Reshaping a nanobody against a Methylorubrum plasmid stabilization protein

The target is a plasmid stabilization system protein from Methylorubrum, or possibly one domain of it: MIVVFTAEAEADLERIGDFIAQDNPRRAVSFVTELVERCLRLAEFPEGFPLVPLYADSGVRRRSYSSYLIFYRVRGERIEILHVMSGVRDWKSLLFPD

The starting binder is a nanobody, numbered sequentially here and not by an antibody scheme: QVQLVESGGGLVQAGGSLRLSCAASGSIALIKETGWYRQAPGKERELVAAIDFFRIINYADSVKGRFTISRDNAKNTVYLQMNSLKPEDTAVYYCNFELWTSIGGKPPREDYWGKGTPVTVSS

Predicted starting complex, target first:
């Protein structure tokens, strides 16, 4: 199992780091590192977190960490990190625009 | 596997400029840090410039103010703009990509190195 990050997920992580770094650059580094490690460890338990409610047919799963949500999908031998964002954002419209 | 392709080296007169590029090909994991090292004959390889995921940049003191590192995440490419070149900058320049790896605990270092591009600065 290999964890891969979409361009969108990479941009999400950069934005989270930039937001935190406004007040505390060291915490931005440590927290984004924690998020990346949580993403990478999904390879240990690919189906360990629930499918997104009402969108189970999409195959998209959701893991929480702190106030953030990690959205991912298992595709063959890959775990695709689709987005990482604050749980207060309208992630439904971003991930499921229909 | 990741392959690195360096370009932009060559011969230039002192005071001149060169721009090095290093592109990573293949499926790559998230880039933790990337940068440039150099090795002159009879010397150890030394850091020139590095930029990490958080865009924190580290320059060798000898190149500060003259060299600028940048990267293009969409192309997985790192650049080194070298201005006001001196004969002392003559070396083989190597790009390096350090990737975040999938690990519980001890990260194996997942480093990739270019084959090197020679830079010669004539007086």
């Amino acid at each position: 199992m290999i964890v891969v990050f979409t361009a969108e997920a990479e941009a999400d992580l950069e934005r989270i780091g930039d937001f935190i770094a406004q007040d505390n650059p060291r915490r931005a580094v440590s927290f984004v590192t924690e998020l990346v490690e949580r993403c990478l460890r999904l390879a240990e338990f690919p189906e360990g977190f629930p499918l997104v409610p009402l969108y189970a047919d999409s195959g998209v799963r959701r893991r929480s960490y702190s106030s953030y949500l990690i959205f991912y999908r298992v595709r063959g031998e890959r775990i695709e990190i689709l987005h990482v964002m604050s749980g207060v954002r309208d992630w439904k419209s971003l991930l499921f625009p229909d | 596997q990741v392959q690195l392709v360096e370009s932009g080296g060559g011969l230039v007169q002192a005071g001149g400029s060169l721009r090095l590029s290093c592109a990573a090909s293949g499926s790559i994991a998230l880039i933790k840090e990337t940068g440039w090292y150099r090795q002159a004959p009879g010397k150890e390889r030394e850091l020139v410039a590095a930029i990490d995921f958080f865009r924190i940049i580290n320059y060798a003191d000898s190149v500060k103010g003259r060299f600028t590192i940048s990267r293009d995440n969409a192309k997985n490419t790192v650049y080194l703009q070298m201005n006001s070149l001196k004969p002392e900058d003559t070396a083989v320049y190597y790009c390096n990509f350090e990737l975040w790896t999938s690990i519980g605990g001890k990260p194996p270092r997942e480093d990739y190195w270019g084959k090197g591009t020679p830079v010669t600065v004539s007086s």

The site spans a strand near the target's N-terminus, carrying Val3 and Phe5, and the helical stretches that follow. These offer hydrophobic residues such as Leu13, Val29, Val32, Val36 and Leu40 alongside the acidic Glu10, Glu14 and Asp18. All structures and outcomes here come from computer prediction, with no laboratory measurement behind them.

Every mutation is in the nanobody. Each mutant is built on and compared with the template, the best design so far, which is initially the starting sequence.

1. What does Trp100Phe/Ser102Trp do in CDR3? The modelled interface deteriorates. In the template, Trp100 lies against the target's Val36 and Ser102 against its Leu40, but the mutant cannot be placed reliably enough to read new contacts. The smaller ring may cover Val36 less well, or tryptophan may be too bulky at 102.

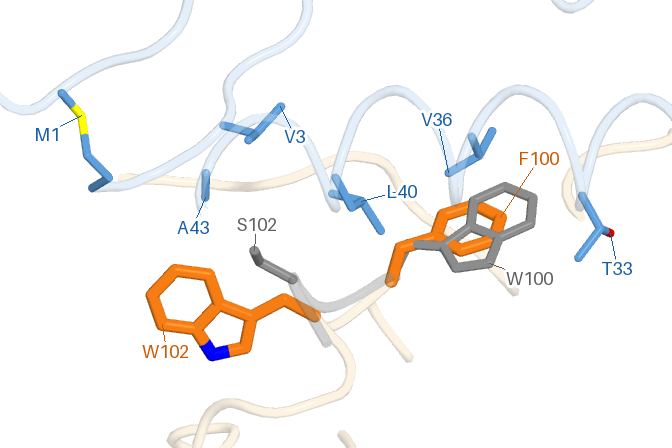
Trp100Phe/Ser102Trp laid onto the template's pose near target Val36 and Leu40, with old side chains gray, new ones orange and target residues blue. Each close-up shows one of several predicted models, with close polar atoms joined by dashes; a bond that most other predictions lack is treated as absent in the text.

2. How does Leu30Asn/Trp100Ile/Gly104His fare? The modelled interface deteriorates sharply, leaving no dependable pose. Leu30 in CDR1 normally nestles against the target's Phe5, Glu10 and Val36, a largely greasy spot that probably suits a polar amide poorly. Isoleucine also removes the broad ring at 100, while Gly104 has no regular contact to lose.

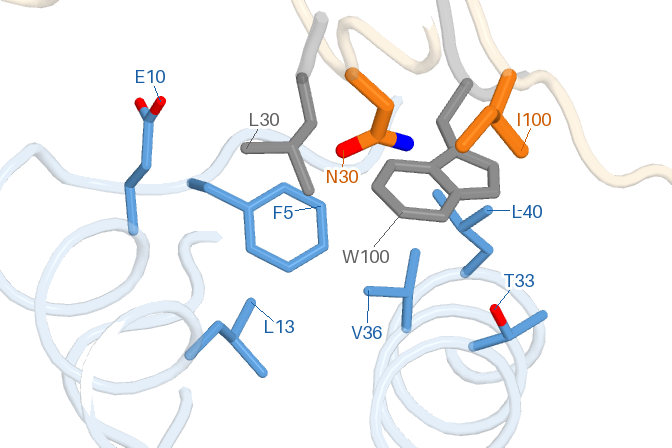
Leu30Asn and Trp100Ile overlaid on the template's pose, with target Phe5, Glu10 and Val36.

3. What comes of Phe53His/Arg55Gly/Ile56Phe in CDR2? The result is a far poorer modelled interface, with an uncertain pose. The template's Phe53 rests on target Leu13, Glu14 and Val32, and Arg55 forms salt bridges with Glu14 and Asp18; Ile56 has no steady partner. Histidine is more polar than phenylalanine and glycine cannot pair with an acid, so either loss could matter.

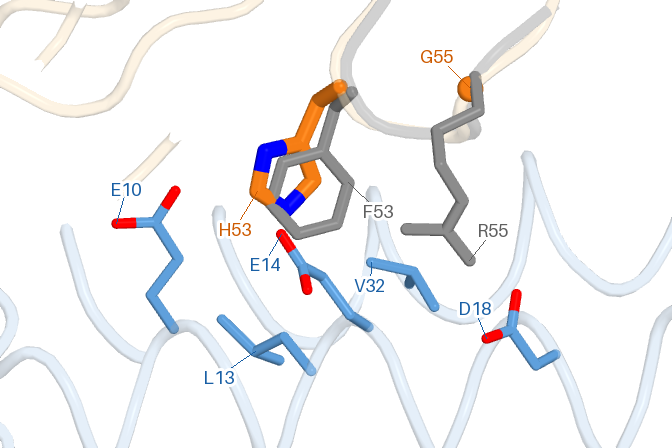
Phe53His and Arg55Gly on the template's pose, beside target Leu13, Glu14, Asp18 and Val32.

4. And Phe54Ile on its own? The modelled interface deteriorates. This CDR2 phenylalanine covers the target's Val29 and Val32, and with isoleucine the nanobody has no convincing placement. Both side chains are hydrophobic, which suggests that size or shape matters here too.

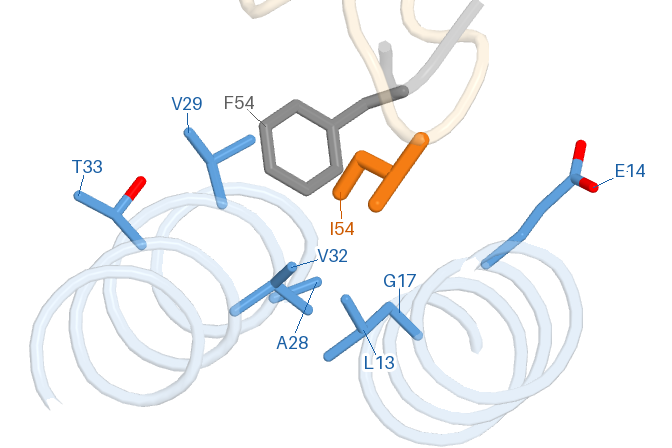
Phe54Ile with target residues including Ala28, Val29 and Val32.

5. What happens with Phe54Val? Here too the modelled interface worsens and the pose is unresolved. Valine is shorter than isoleucine and likewise branches close to the backbone. Plausibly neither can span target Val29 and Val32 as the flat phenyl ring does.

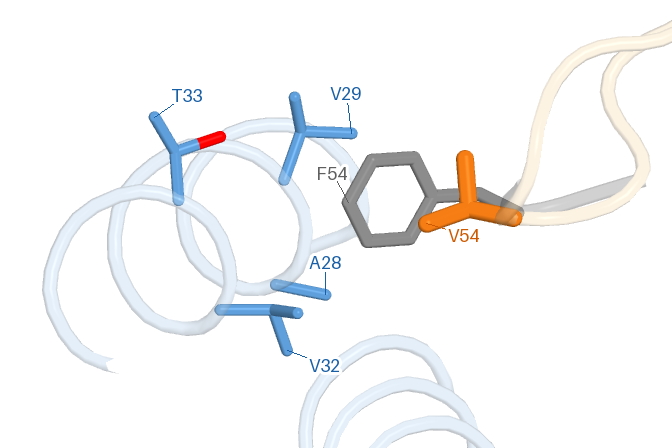
Phe54Val superimposed on the template's pose, near target Val29 and Val32.

6. Where does Leu30Met/Phe54Trp lead? It brings a large deterioration in the modelled interface, with no trustworthy contacts. Flexible methionine replaces the leucine on target Phe5 and Val36, and a larger ring replaces the one on Val29 and Val32. Both positions stay hydrophobic, so a poor fit at one or both seems likely.

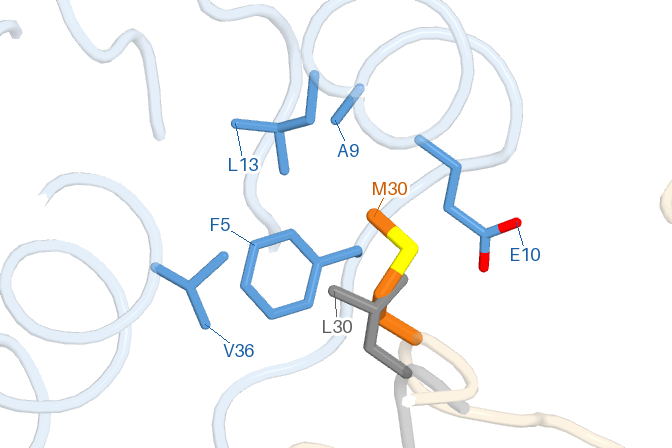
Leu30Met among target Phe5, Glu10, Leu13 and Val36.

7. What is the effect of Glu33Asp in CDR1? The modelled interface deteriorates, and the pose becomes doubtful. The nanobody's Glu33 has no consistent contact with the target, and aspartate keeps its charge while shortening it by one carbon. The contacts do not explain this result.

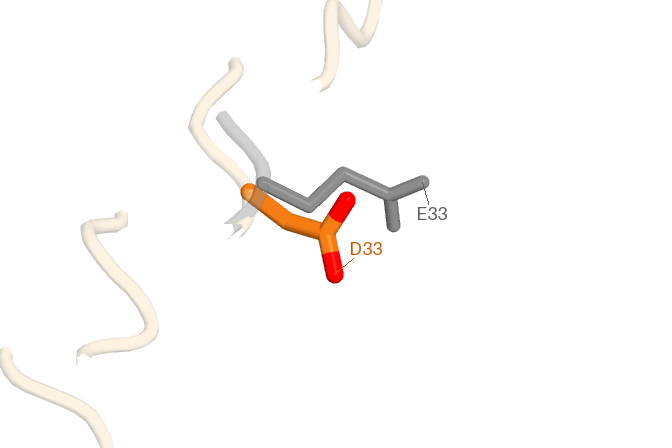
Glu33Asp, with no target residue near enough to draw.

8. How about Leu30Ala/Phe53Tyr/Thr101Ser? The modelled interface is much worse, and no firm pose emerges. Alanine gives up most of the side chain that meets target Phe5 and Val36, while tyrosine adds a hydroxyl to the ring on Leu13 and Val32. Thr101 in CDR3 only grazes the target's Leu40, so the other two mutations are likelier causes.

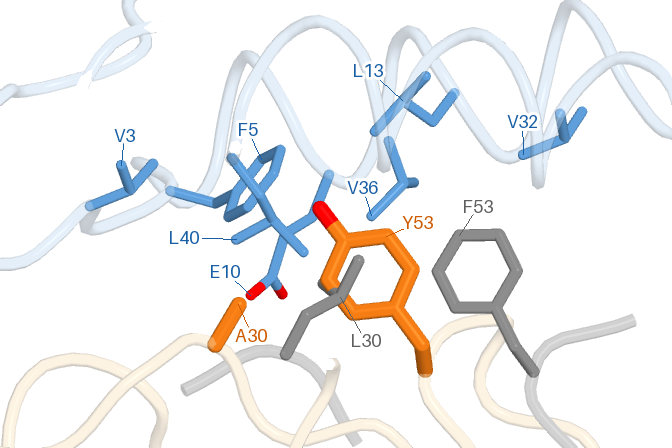
Leu30Ala and Phe53Tyr with target Phe5, Leu13, Val32 and Val36.

9. What does Thr34Val/Phe53Leu/Ser102Ala bring? A steep deterioration of the modelled interface follows, without a reliable pose. Leucine may not reproduce the ring's fit against target Leu13 and Val32. However, Ser102, beside the target's Leu40, changes as well, as does Thr34, a CDR1 residue with no steady contact, so the cause remains open.

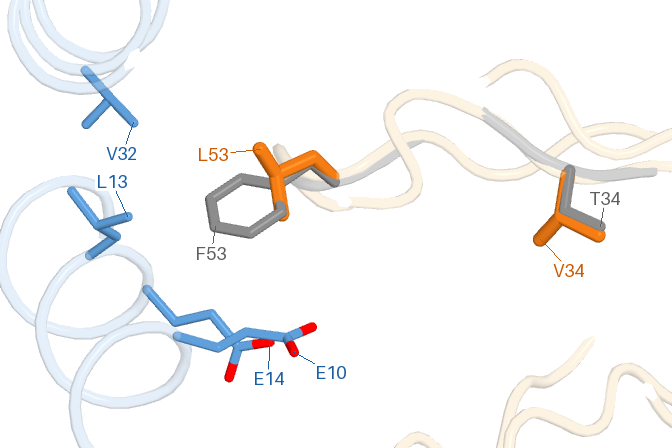
Thr34Val and Phe53Leu set on the template's pose, with target Leu13, Glu14 and Val32.

10. How does the complex respond to Leu30Thr/Ile103Val? The modelled interface deteriorates greatly, and the nanobody's position is unclear. Ile103 in CDR3 merely brushes the target's Arg41, whereas Leu30 sits against Phe5, Glu10 and Val36. Threonine, shorter and partly polar, probably fills that space badly.

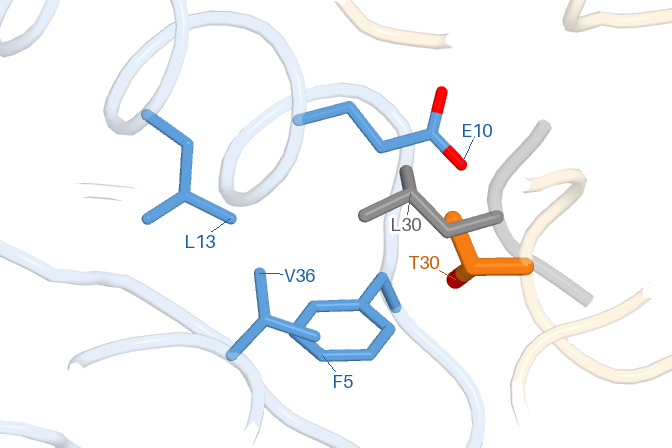
Leu30Thr facing target Phe5, Glu10, Leu13 and Val36.

11. What about Leu30Val/Gly104Arg? This pair leaves the modelled interface far worse and the pose unsettled. Valine is nonpolar but may fall short of target Phe5 and Val36. Gly104 makes no lasting contact, yet arginine there adds charge and restricts the backbone, so it could also contribute.

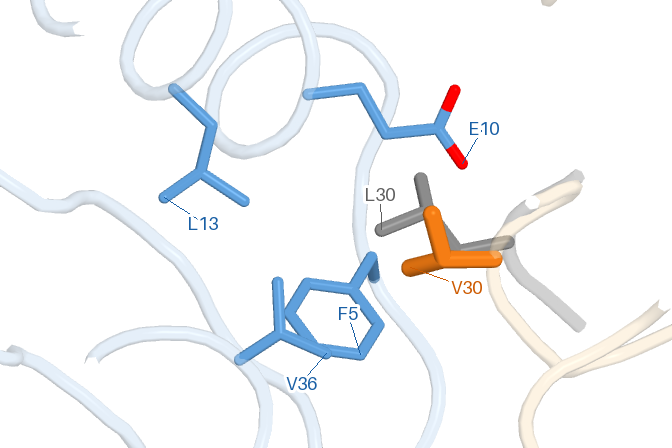
Leu30Val near target Phe5, Leu13 and Val36.

12. What follows from Ser27Glu/Leu30Arg/Phe53Trp? The modelled interface deteriorates severely, with no credible placement. Ser27 in CDR1 only skims the target's Arg78. Arginine at 30 could in principle pair with target Glu10, but it would bring a charge against Phe5 and Val36, and tryptophan at 53 may crowd Leu13 and Val32.

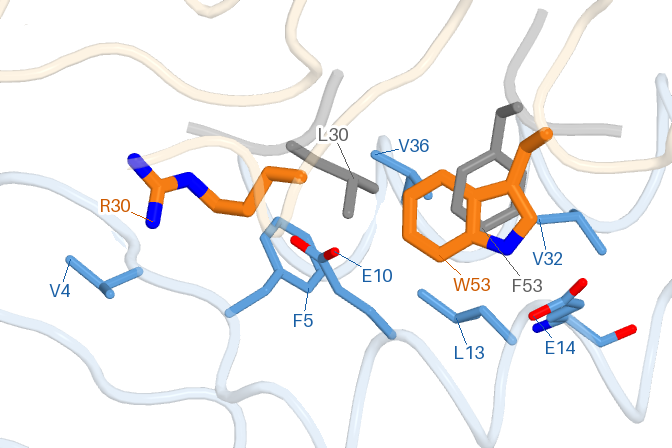
Leu30Arg and Phe53Trp with target Phe5, Glu10, Leu13, Val32 and Val36.

13. How does Ser27Asn/Phe53Leu/Arg55Asn turn out? The modelled interface is heavily degraded, and its contacts cannot be read. Besides altering the marginal Ser27, the mutant removes the ring on target Leu13 and Val32 and the positive charge facing Glu14 and Asp18. Short, neutral asparagine cannot replace those salt bridges, which may account for part of the loss.

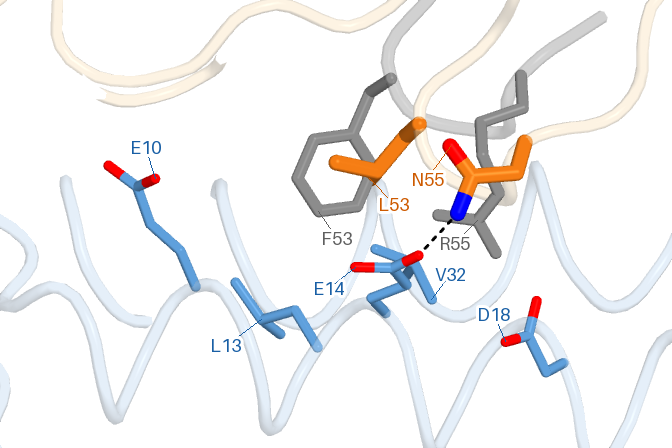
Phe53Leu and Arg55Asn laid over the template's pose, with target Leu13, Glu14, Asp18 and Val32.

14. What does Pro108Gln do in CDR3? The modelled interface improves greatly, and this mutant becomes the template. Neither proline nor glutamine at 108 has a steady target contact, but the neighboring Pro107 now settles against the target's Glu37 and Leu40, and Ala29 in CDR1 meets its Phe5. Proline constrains the backbone, so removing it may let the loop lie closer to the helix.

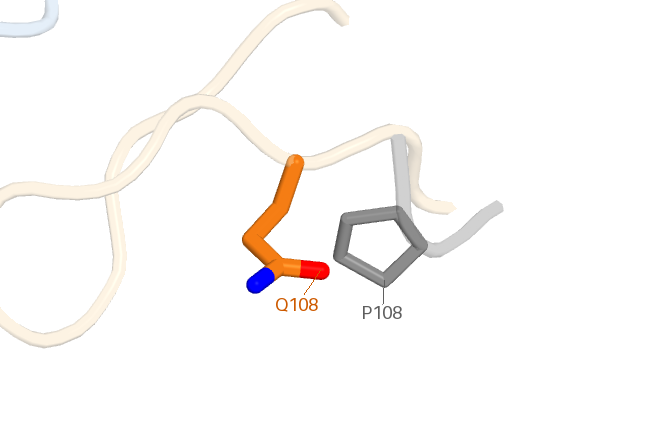
Pro108Gln, with the old binder laid onto the new pose and no target residue close enough to show.

15. How does Arg55Glu/Trp100Met/Ser102Asn fare on this template? The modelled interface deteriorates drastically, losing its well-defined pose. Glutamate at 55 would face the target's Glu14 and Asp18 with a like charge, a probable source of repulsion. The mutant also gives up the ring on target Val36 and replaces Ser102, which in this template touches Leu40 and hydrogen bonds to its backbone.

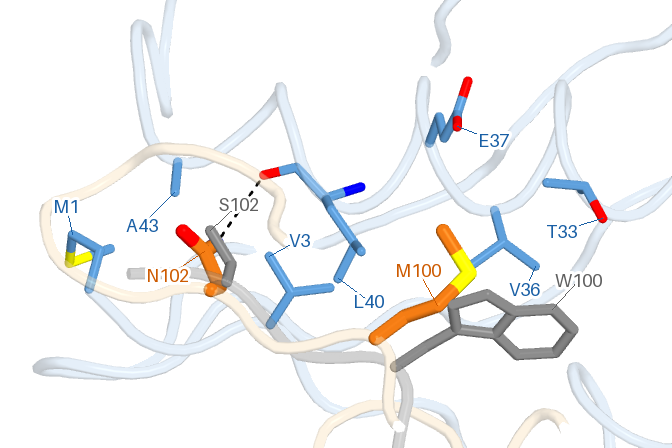
Trp100Met and Ser102Asn with target Val3, Val36, Glu37 and Leu40.

16. What comes of Ala29Ser/Thr101Glu? The modelled interface improves, and both mutations are carried forward. Where Ala29 leaned on the target's Phe5, Ser29 hydrogen bonds to the backbone of its Val3, while position 101 just grazes Leu40 before and after. An exposed strand backbone is a natural partner for a small hydroxyl, making serine the likelier contributor, though it is not tested alone.

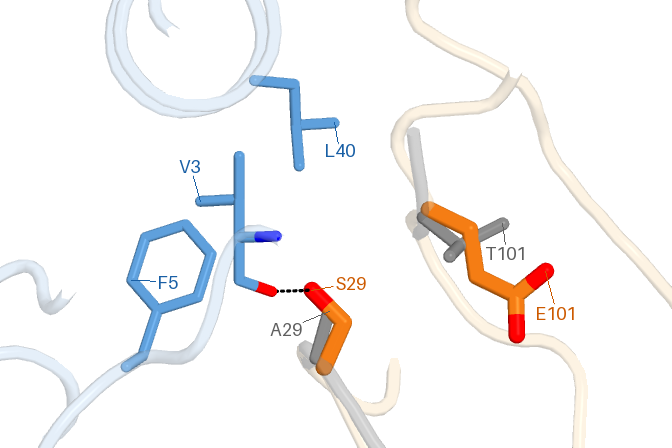
Ala29Ser and Thr101Glu beside target Val3, Phe5 and Leu40.

17. What is the outcome of Lys32Arg/Ser102Ala/Asp111Asn? The modelled interface improves, and all three join the template. Ser102 had been touching target Val3 and Leu40 and hydrogen bonding to the Leu40 backbone; alanine keeps only the packing on Leu40. Positions 32 in CDR1 and 111 in CDR3 have no steady contact in either form, so the contacts leave the gain unexplained. Ser102Ala also appears in mutant 9, which suggests that the loss there came from its companion mutations or the different template.

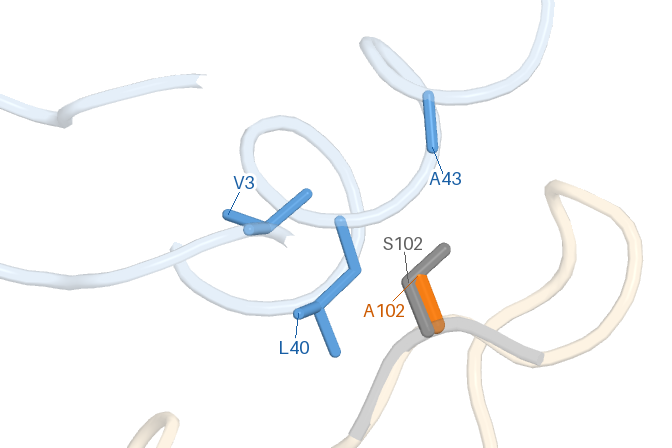
Ser102Ala with target Val3, Leu40 and Ala43.

18. And what does Thr34Met do in CDR1? The modelled interface is essentially unchanged, so the template stays. Neither side chain at 34 engages the target consistently. The nanobody's Phe53 loses its contact with target Val32, apparently at little net cost.

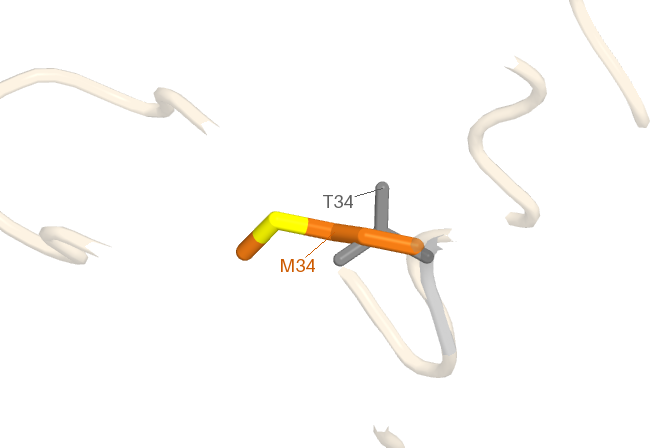
Thr34Met, with no target residue within drawing distance.

The best design is mutant 17, which carries Ala29Ser/Lys32Arg/Thr101Glu/Ser102Ala/Pro108Gln/Asp111Asn and has a confidently modelled interface, far better than the starting one: QVQLVESGGGLVQAGGSLRLSCAASGSISLIRETGWYRQAPGKERELVAAIDFFRIINYADSVKGRFTISRDNAKNTVYLQMNSLKPEDTAVYYCNFELWEAIGGKPQRENYWGKGTPVTVSS

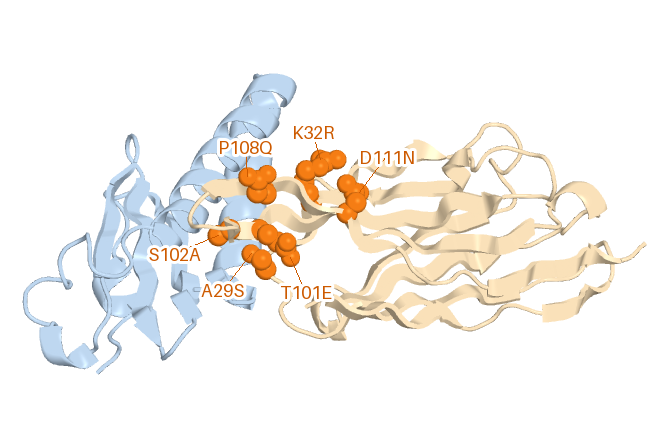
The whole final complex, with the target pale blue, the nanobody pale orange and side chains that differ from the start as orange spheres.

For this target, the predictions favor keeping a closely fitted hydrophobic core: the nanobody's Leu30 on target Phe5, Glu10 and Val36, Phe53 on Leu13, Glu14 and Val32, Phe54 on Val29 and Val32, and Trp100 on Val36. Every mutant that alters one of these does worse, although only position 54 is tested alone. Beside the core, the target's acids are met by positive or polar partners. In the final model, Arg55 pairs with target Glu14 and Asp18, framework Arg71 also pairs with Glu14, and framework Asn73 hydrogen bonds to Glu10.

At the edges, the predictions favor small side chains, with Ser27 against target Ile2, Ser29 bonding to the Val3 backbone and Ala102 on Leu40. They also favor glutamine over proline at 108, which accompanies Pro107 packing on target Glu37, Leu40 and Arg41 in the final design. They argue against smaller aliphatic residues at 54 and, less directly, against resizing the rest of the core, putting polar groups at 30, adding bulk at 102 or removing the positive charge at 55. Residues without steady target contacts deserve attention too, since single mutations at 33 and 108 move the modelled interface in opposite directions.